# Fitting an antibody to a HicA family toxin

How can antibody loops cover a surface that mixes hydrophobic side chains, exposed backbone and charges of both signs? That is the problem posed by this site on the type II toxin-antitoxin system HicA family toxin from Cerrena zonata.

Target: MAEYIFLRPVYFTDMCIMFGRRPTDLSYTFVLQALSACGVGISETTSGHMLRYPVDGQDVTIALHRDHHKAETIPRLTVIKIRNSMRRRWGWSRDTFRVVGDEDNGDD

Starting antibody Fv: VH: EVQLVESGGGLVQPGGSLRLSCAASGFTLSYYPMSWVRQAPGKGLEWVATIKQRASYAYYLDSVKGRFTISRDSSKNTLYLQMNSLRAEDTAVYYCAPFYLDDFGYWGQGTLVTVSS VL: DIQMTQSPSSLSASVGDRVTITCKASQNIYKMLAWYQQKPGKAPKTLIYLASNLLTGVPSRFSGSGSGTDFTLTISSLQPEDFATYFCLQQFGEFYTFGQGTKVEIK

Here is the predicted structure of the unmutated complex.
Amino acid sequence: MAEYIFLRPVYFTDMCIMFGRRPTDLSYTFVLQALSACGVGISETTSGHMLRYPVDGQDVTIALHRDHHKAETIPRLTVIKIRNSMRRRWGWSRDTFRVVGDEDNGDD
Amino acid sequence: EVQLVESGGGLVQPGGSLRLSCAASGFTLSYYPMSWVRQAPGKGLEWVATIKQRASYAYYLDSVKGRFTISRDSSKNTLYLQMNSLRAEDTAVYYCAPFYLDDFGYWGQGTLVTVSS
Amino acid sequence: DIQMTQSPSSLSASVGDRVTITCKASQNIYKMLAWYQQKPGKAPKTLIYLASNLLTGVPSRFSGSGSGTDFTLTISSLQPEDFATYFCLQQFGEFYTFGQGTKVEIK
Repeated sequence: MAEYIFLRPVYFTDMCIMFGRRPTDLSYTFVLQALSACGVGISETTSGHMLRYPVDGQDVTIALHRDHHKAETIPRLTVIKIRNSMRRRWGWSRDTFRVVGDEDNGDD
Repeated sequence: EVQLVESGGGLVQPGGSLRLSCAASGFTLSYYPMSWVRQAPGKGLEWVATIKQRASYAYYLDSVKGRFTISRDSSKNTLYLQMNSLRAEDTAVYYCAPFYLDDFGYWGQGTLVTVSS
Repeated sequence: DIQMTQSPSSLSASVGDRVTITCKASQNIYKMLAWYQQKPGKAPKTLIYLASNLLTGVPSRFSGSGSGTDFTLTISSLQPEDFATYFCLQQFGEFYTFGQGTKVEIK
């Protein structure tokens, strides 16, 4: 049930912004990179990208629309919409994400 | 120290089966997407399969789909590749690696699979 | 599937030379490309992630550039230990793709 998505700091920061109280405009490229780091499947569509994530063993999809004129930016309102879709369809919240440190401190 | 150690390779007849293992230490394997990559003698690198951070979510090279199954056991921190219906063209050194979009760039040393009658 | 065309297939160079290797993707992969080095009989070694970021411990003479479809690996002053085969890998799609490799040999 409490299955976390562990992220390196750069991607954890992006997800904290997206799921925070006051999301900002985000880079389209950086969001794709962060979502890929979360294990989201990404495929290109004519209007942007299809995002896939398994819920109970079944892929559940969310569309991310890309404005042809402002292709590098996801406006704040679109960030809110996609975050809300992730909450509803994937069950994600700010508490879903954990930062990984250097976990290679092996038993020497 | 991060280590990835592949094992389970060997000589097998066409149509046979093998299970490869990749034992991980120094990190939690299930936190990262894990891949198998193969290299036929004298050839380049070929991606074979990836399992995402969730064990039930995997992708395969078309030529191995339906014959190979990637999986992992979190309790043993080990990645697997079950190879069935093996063919001569599957002969290669098989590596495991996390293909993550950051500086976590470790590779195992490989295990040789030879499919020959 | 996303095709990766790597060029040249091989090159000969001298110690101290500037070496440039390119990969071209069949579609926009943004910056989701990595570069690897492989010496005979050894496992590959990761050099660069996200097109331009050097892994810790990789010498600064290595650099990567590009986004979209065109990517370049540059070795600014080739050293004896740099003679190897280099591969790019696209990590954008669900199905990853290596370039066919570039063998860098002593002139």

All structures and outcomes here are computed, and no affinity is measured. Numbering is sequential along each chain, rather than by an antibody scheme.

Initially, the heavy-chain loops reach target Phe6, Arg8, Tyr11, Ala37 and Asp59, among others. The light-chain loops meet target helix residues Leu32 and Gln33 and strand residues including Ile42 and Arg52. Each mutant is built on the current lead, the best design so far, and compared with it.

## Mutant 1

What happens with heavy-chain Y31N / light-chain F92L, in CDR-H1 and CDR-L3?

Result: The mutant is predicted to bind far worse and is dropped. Heavy-chain Tyr31 originally rests against target Phe6, and light-chain Phe92 against target Ile42. Both rings go at once and no reliable pose emerges, so neither swap can be singled out.

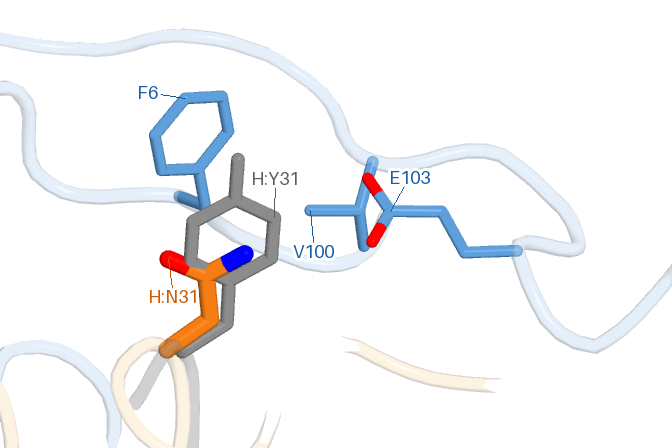
Heavy-chain Y31N is overlaid on the earlier pose near target Phe6, Val100 and Glu103, with the old side chain gray, the new one orange and target residues blue. Dashes in these pictures mark polar contacts in a single prediction; the text goes by what most predictions agree on, which may be fewer bonds.

## Mutant 2

Does light-chain Q27K, adding a positive charge to CDR-L1, matter?

Result: Predicted binding is essentially unchanged, and the current lead stays. Glutamine and lysine both only graze target Glu44. An opposite charge nearby apparently offers little unless a salt bridge forms.

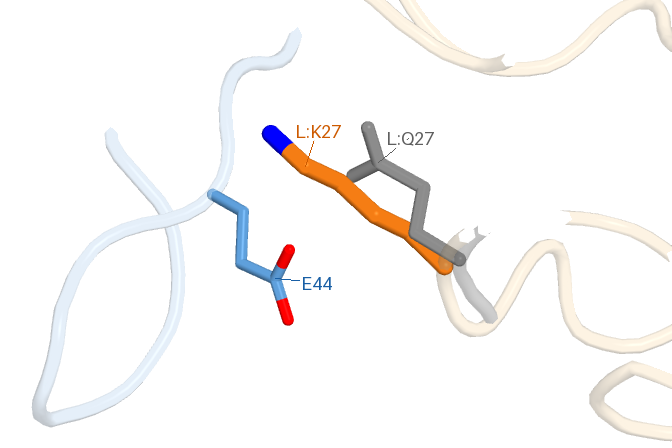
Light-chain Q27K is shown with target Glu44.

## Mutant 3

How does heavy-chain Y31L/K52E, spanning CDR-H1 and CDR-H2, fare?

Result: It is predicted to bind much worse and is discarded. In the current lead, heavy-chain Tyr31 touches target Phe6, and heavy-chain Lys52 lies against target Gly39. The mutant cannot be placed confidently, leaving the effects of ring loss and charge reversal unseparated.

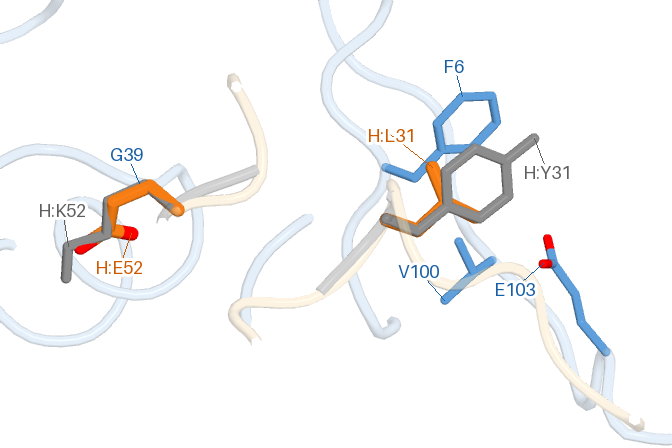
Heavy-chain Y31L/K52E is overlaid on the earlier pose near target Phe6 and Gly39.

## Mutant 4

What does light-chain M32I, one hydrophobic residue for another in CDR-L1, do?

Result: This swap is predicted to bind worse, so methionine stays. Light-chain Met32 lies against Leu32 and Gln33 of the target helix, whereas isoleucine yields no dependable pose. A long, unbranched side chain may follow this surface more easily.

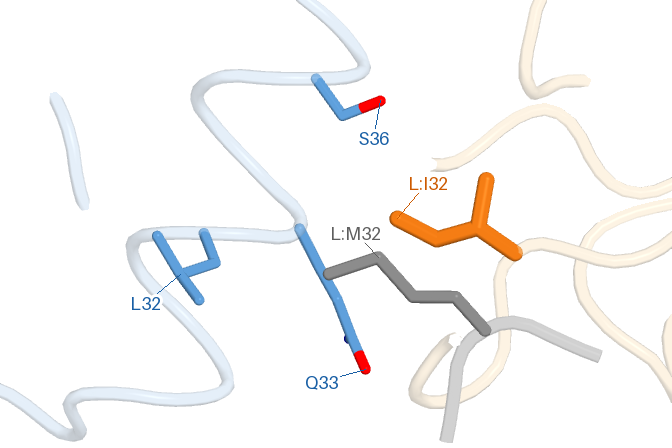
Light-chain M32I is shown with target Leu32, Gln33 and Ser36.

## Mutant 5

What follows from heavy-chain G26P/F27W/Y31F, all in CDR-H1?

Result: The triple mutant is set aside, as it is predicted to bind far worse. Of these heavy-chain positions, only 31 has a steady contact beforehand, with target Phe6. No convincing pose remains. Proline and a bulkier ring could reshape the loop, but the lost hydroxyl cannot be ruled out.

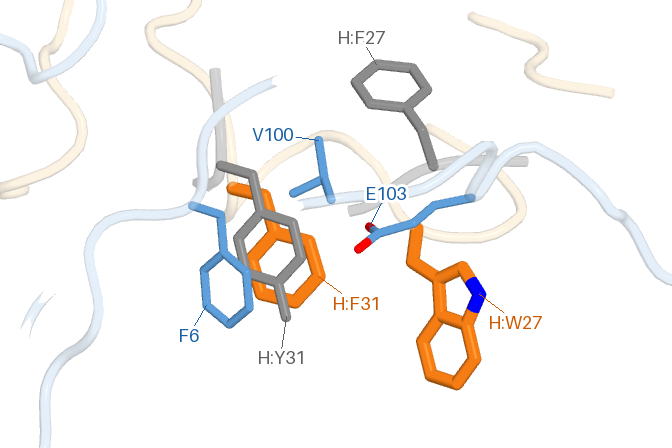
Heavy-chain F27W/Y31F is overlaid on the earlier pose near target Phe6, Val100 and Glu103.

## Mutant 6

How does CDR-H2 respond to heavy-chain Q53P?

Result: With proline, the antibody is predicted to bind worse, and the swap is dropped. Heavy-chain Gln53 hydrogen-bonds to the backbone of target Ala37. Proline has no polar side chain to do this and merely brushes target Glu3.

The pose shifts, with heavy-chain Tyr100 leaving target Arg8 and Ala37, and heavy-chain Leu101 losing its backbone hydrogen bond to target Tyr11. New contacts, including hydrogen bonds to target Gly39 and Ser36, apparently do not compensate.

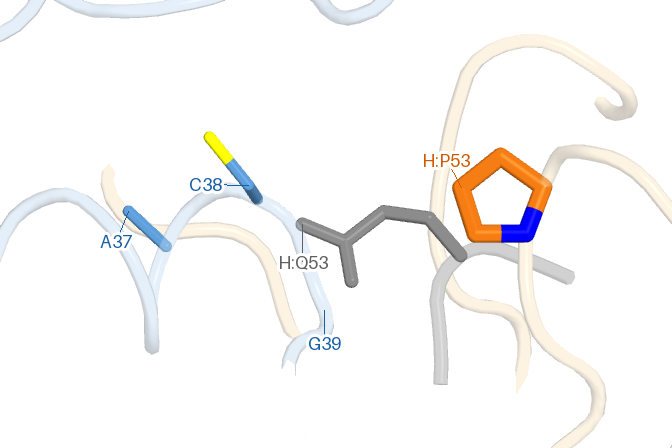
Heavy-chain Q53P is shown with target Ala37, Cys38 and Gly39.

## Mutant 7

What is the effect of light-chain E94L, removing a charge from CDR-L3?

Result: The mutant is predicted to bind about as well, and the current lead stands. Light-chain Glu94 touches target Gly41 and forms a salt bridge with target Arg52. Leucine simply packs against both, suggesting that the acid brings little net benefit.

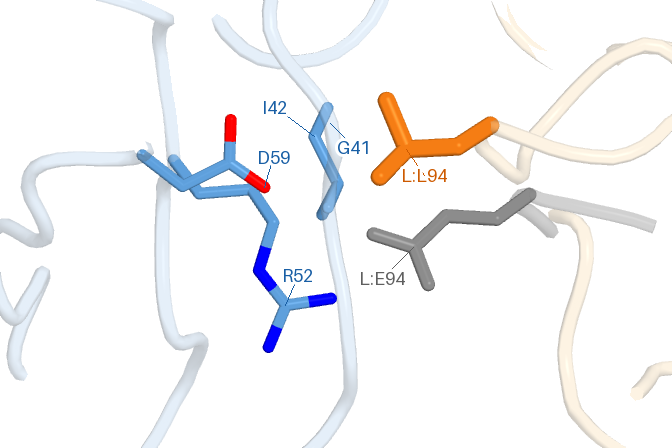
Light-chain E94L is shown with target Gly41, Arg52 and Asp59.

## Mutant 8

How does heavy-chain Y100Q / light-chain Y30F/F92L, altering CDR-H3, CDR-L1 and CDR-L3, compare?

Result: It is predicted to bind better, and all three swaps enter the current lead. Heavy-chain Tyr100 packs against target Arg8 and Ala37. Glutamine keeps the Ala37 contact and hydrogen-bonds to the backbone of target Phe6 and Ala37, although heavy-chain Asp102 loses its salt bridge to target Arg8.

Light-chain Phe30 gives up tyrosine's hydrogen bond to target Arg66, retains target Leu32 and His49, and adds target Thr29. Light-chain Leu92 still meets target Ile42. The new backbone bonds may help, but the credit belongs to the set.

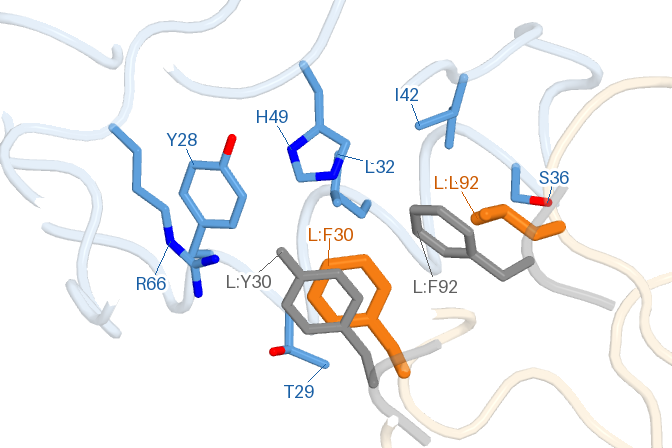
Light-chain Y30F/F92L is shown with target Thr29, Leu32, Ile42, His49 and Arg66.

## Mutant 9

What comes of heavy-chain L101Y, putting a ring into CDR-H3?

Result: Tyrosine is predicted to bind worse, so leucine is retained. Heavy-chain Leu101 nestles against target Tyr11 and Gln33. Tyrosine instead touches and hydrogen-bonds to target Ser36, while heavy-chain Asp102 regains its salt bridge to target Arg8. Leucine's fit seems worth more than these polar gains.

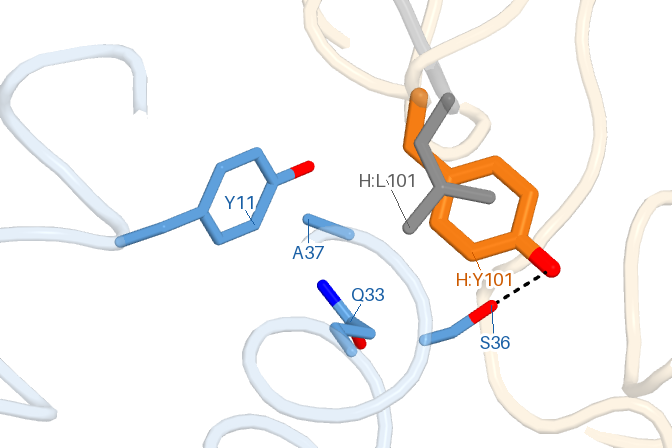
Heavy-chain L101Y is shown with target Tyr11, Gln33 and Ser36.

## Mutant 10

Where does heavy-chain Y31R / light-chain M32L, in CDR-H1 and CDR-L1, leave the design?

Result: The pair is predicted to bind worse and is not kept. Heavy-chain Arg31 preserves the contact with target Phe6 and adds a salt bridge to target Glu103. However, light-chain Leu32 reaches only target Gln33, where methionine also covers target Leu32 and Ser36.

Heavy-chain Gln100 and Leu101 also lose packing against target Ala37 and Tyr11, respectively. A preference for methionine would fit mutant 4, though the arginine may contribute.

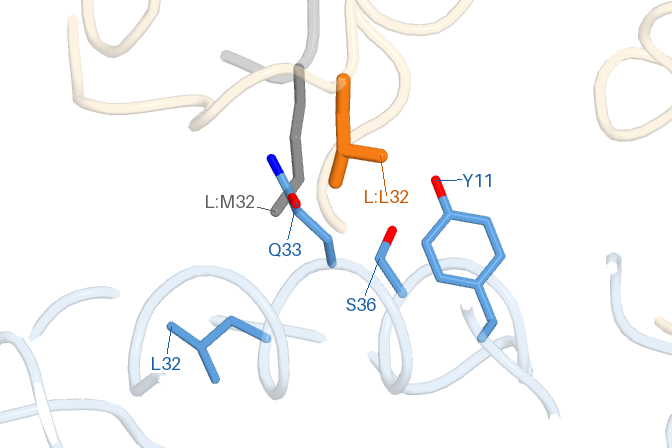
Light-chain M32L is shown with target Leu32, Gln33 and Ser36.

## Mutant 11

What does light-chain E94R, a charge reversal in CDR-L3, bring?

Result: Arginine is predicted to bind better and joins the current lead. Light-chain Glu94 pairs with target Arg52 but also sits near the like-charged target Asp59. Arginine forms a salt bridge with Asp59, hydrogen-bonds to the Arg52 backbone and still touches target Gly41.

Since uncharged leucine changes little in mutant 7, the gain probably comes from pairing with Asp59 rather than just removing repulsion. Elsewhere, heavy-chain Gln53 gains a hydrogen bond to the target Phe6 backbone, and heavy-chain Gln100 lets go of target Ala37.

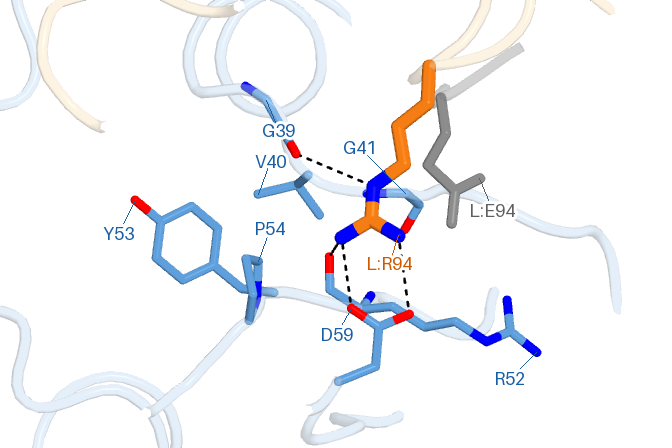
Light-chain E94R is shown with target Gly41, Arg52 and Asp59.

## Mutant 12

How does heavy-chain T28Y / light-chain F30L/L92I, across CDR-H1, CDR-L1 and CDR-L3, perform?

Result: This combination is predicted to bind far worse and goes no further. Light-chain Phe30 now spans target Tyr28, Thr29, Leu32, His49 and Arg66, of which leucine keeps only Leu32. Light-chain Ile92 still touches target Ile42, but neighboring light-chain Gln91 and Gly93 lose their backbone hydrogen bonds to target Ser36.

Heavy-chain Thr28 only skims target Glu103, and tyrosine finds no steady partner. Losing the broad ring at light-chain 30 is a plausible cause, though it is not tested alone.

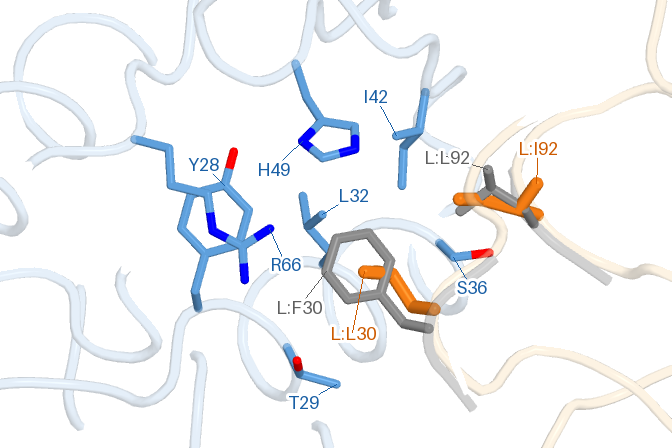
Light-chain F30L/L92I is shown with target Tyr28, Leu32, Ser36, Ile42 and His49.

## Mutant 13

What changes with light-chain K31N in CDR-L1?

Result: The swap is carried forward, since it is predicted to bind better. Light-chain Lys31 hardly reaches target Gln33, whereas asparagine hydrogen-bonds to it. The short amide appears well matched to this helix residue, enough to outweigh losses elsewhere, including the bond from light-chain Arg94 to the target Arg52 backbone.

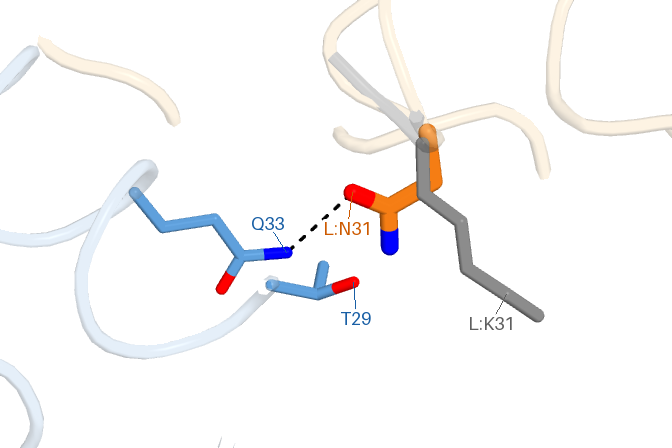
Light-chain K31N is shown with target Thr29 and Gln33.

## Mutant 14

What does heavy-chain L29F/Y31N do in CDR-H1?

Result: The double mutant is predicted to bind better and becomes the current lead. Heavy-chain position 31 moves from target Phe6 to target Val100, while neither residue at heavy-chain 29 makes steady contact. Heavy-chain Lys52 gains a hydrogen bond to the target Ala37 backbone, and light-chain Arg94 adds packing against target Gly39 and Val40.

The pair may act indirectly through loop shape. Y31N also appears in mutant 1, with the opposite outcome, so the accompanying residues evidently matter.

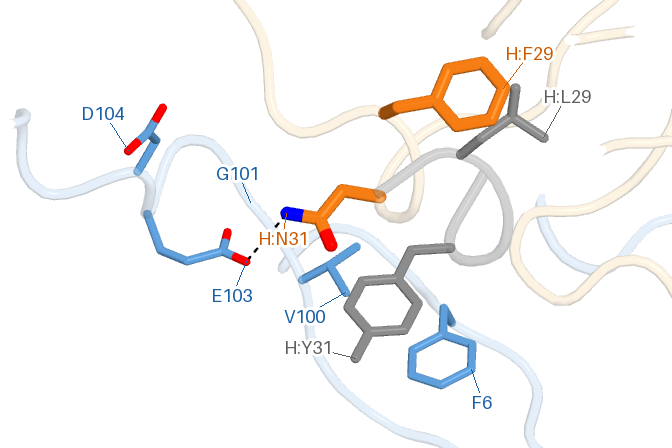
Heavy-chain L29F/Y31N is shown with target Phe6, Val100 and Glu103.

## Mutant 15

How does heavy-chain Y32E / light-chain N31H, in CDR-H1 and CDR-L1, turn out?

Result: It is predicted to bind worse, leaving the current lead in place. Heavy-chain Tyr32 scarcely touches target Asp102, while glutamate forms a salt bridge with target Arg8. Light-chain His31 preserves the hydrogen bond to target Gln33. These contacts do not explain the decline.

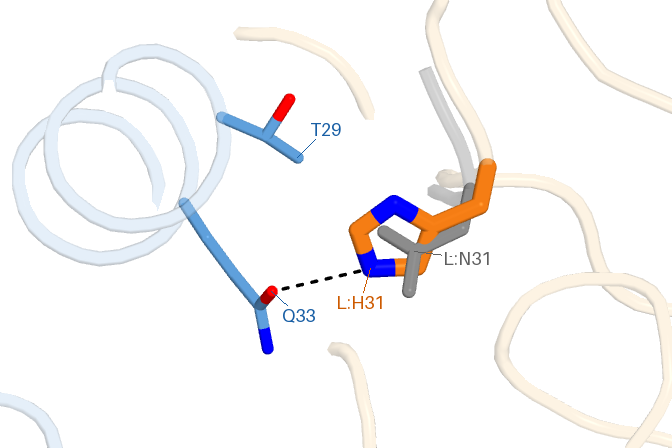
Light-chain N31H is shown with target Thr29 and Gln33.

## Mutant 16

What happens when heavy-chain S56K / light-chain L92E adds charges to CDR-H2 and CDR-L3?

Result: The mutant is predicted to bind much worse and is dropped. Beforehand, heavy-chain Ser56 hydrogen-bonds to target Glu3, and light-chain Leu92 sits against target Leu32 and Ile42. No trustworthy pose remains. Burying an acid among hydrophobic residues is probably costly, though the lysine may share the blame.

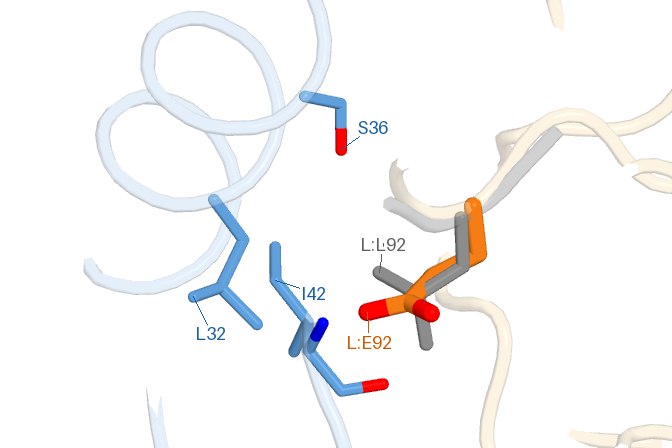
Light-chain L92E is overlaid on the earlier pose near target Leu32, Ser36 and Ile42.

## What this target wants

Mutant 14 is the best design overall, with a confidently modelled interface, and is predicted to bind far better than the start. It carries heavy-chain L29F/Y31N/Y100Q and light-chain Y30F/K31N/F92L/E94R.

Final design: VH: EVQLVESGGGLVQPGGSLRLSCAASGFTFSNYPMSWVRQAPGKGLEWVATIKQRASYAYYLDSVKGRFTISRDSSKNTLYLQMNSLRAEDTAVYYCAPFQLDDFGYWGQGTLVTVSS VL: DIQMTQSPSSLSASVGDRVTITCKASQNIFNMLAWYQQKPGKAPKTLIYLASNLLTGVPSRFSGSGSGTDFTLTISSLQPEDFATYFCLQQLGRFYTFGQGTKVEIK

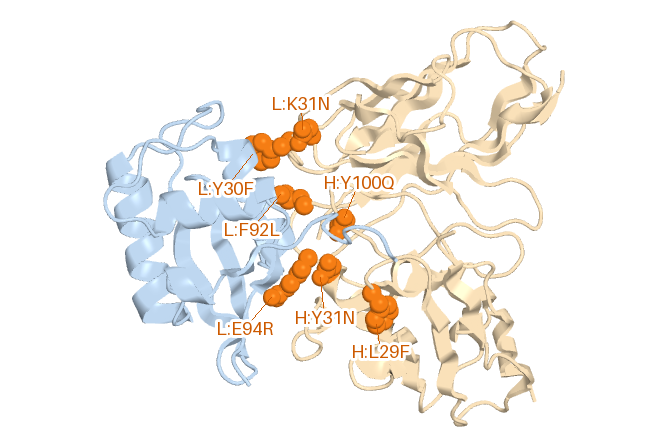
The final complex shows the target in pale blue, the antibody in pale orange and the changed side chains as orange spheres.

On the light chain, the predictions favor an aromatic ring at 30, flexible methionine at 32 and hydrophobic leucine at 92, together covering target Leu32 and its surroundings. The clearest single gains come from asparagine at 31, bonding to target Gln33, and arginine at 94, pairing with target Asp59.

On the heavy chain, they favor leucine at 101 against target Tyr11 and Gln33, and glutamine at 53 to engage target backbone. Lys52 and Tyr57 also bond to target backbone in the final model, and Asp102 pairs with target Arg8. Heavy-chain Phe29, Asn31 and Gln100 are supported only in combination.

The predictions argue against proline at heavy-chain 53, tyrosine at heavy-chain 101 and branched residues at light-chain 32. More tentatively, avoid shrinking light-chain 30 or charging light-chain 92. Above all, they favor preserving close packing, since an added salt bridge does not by itself ensure a better design.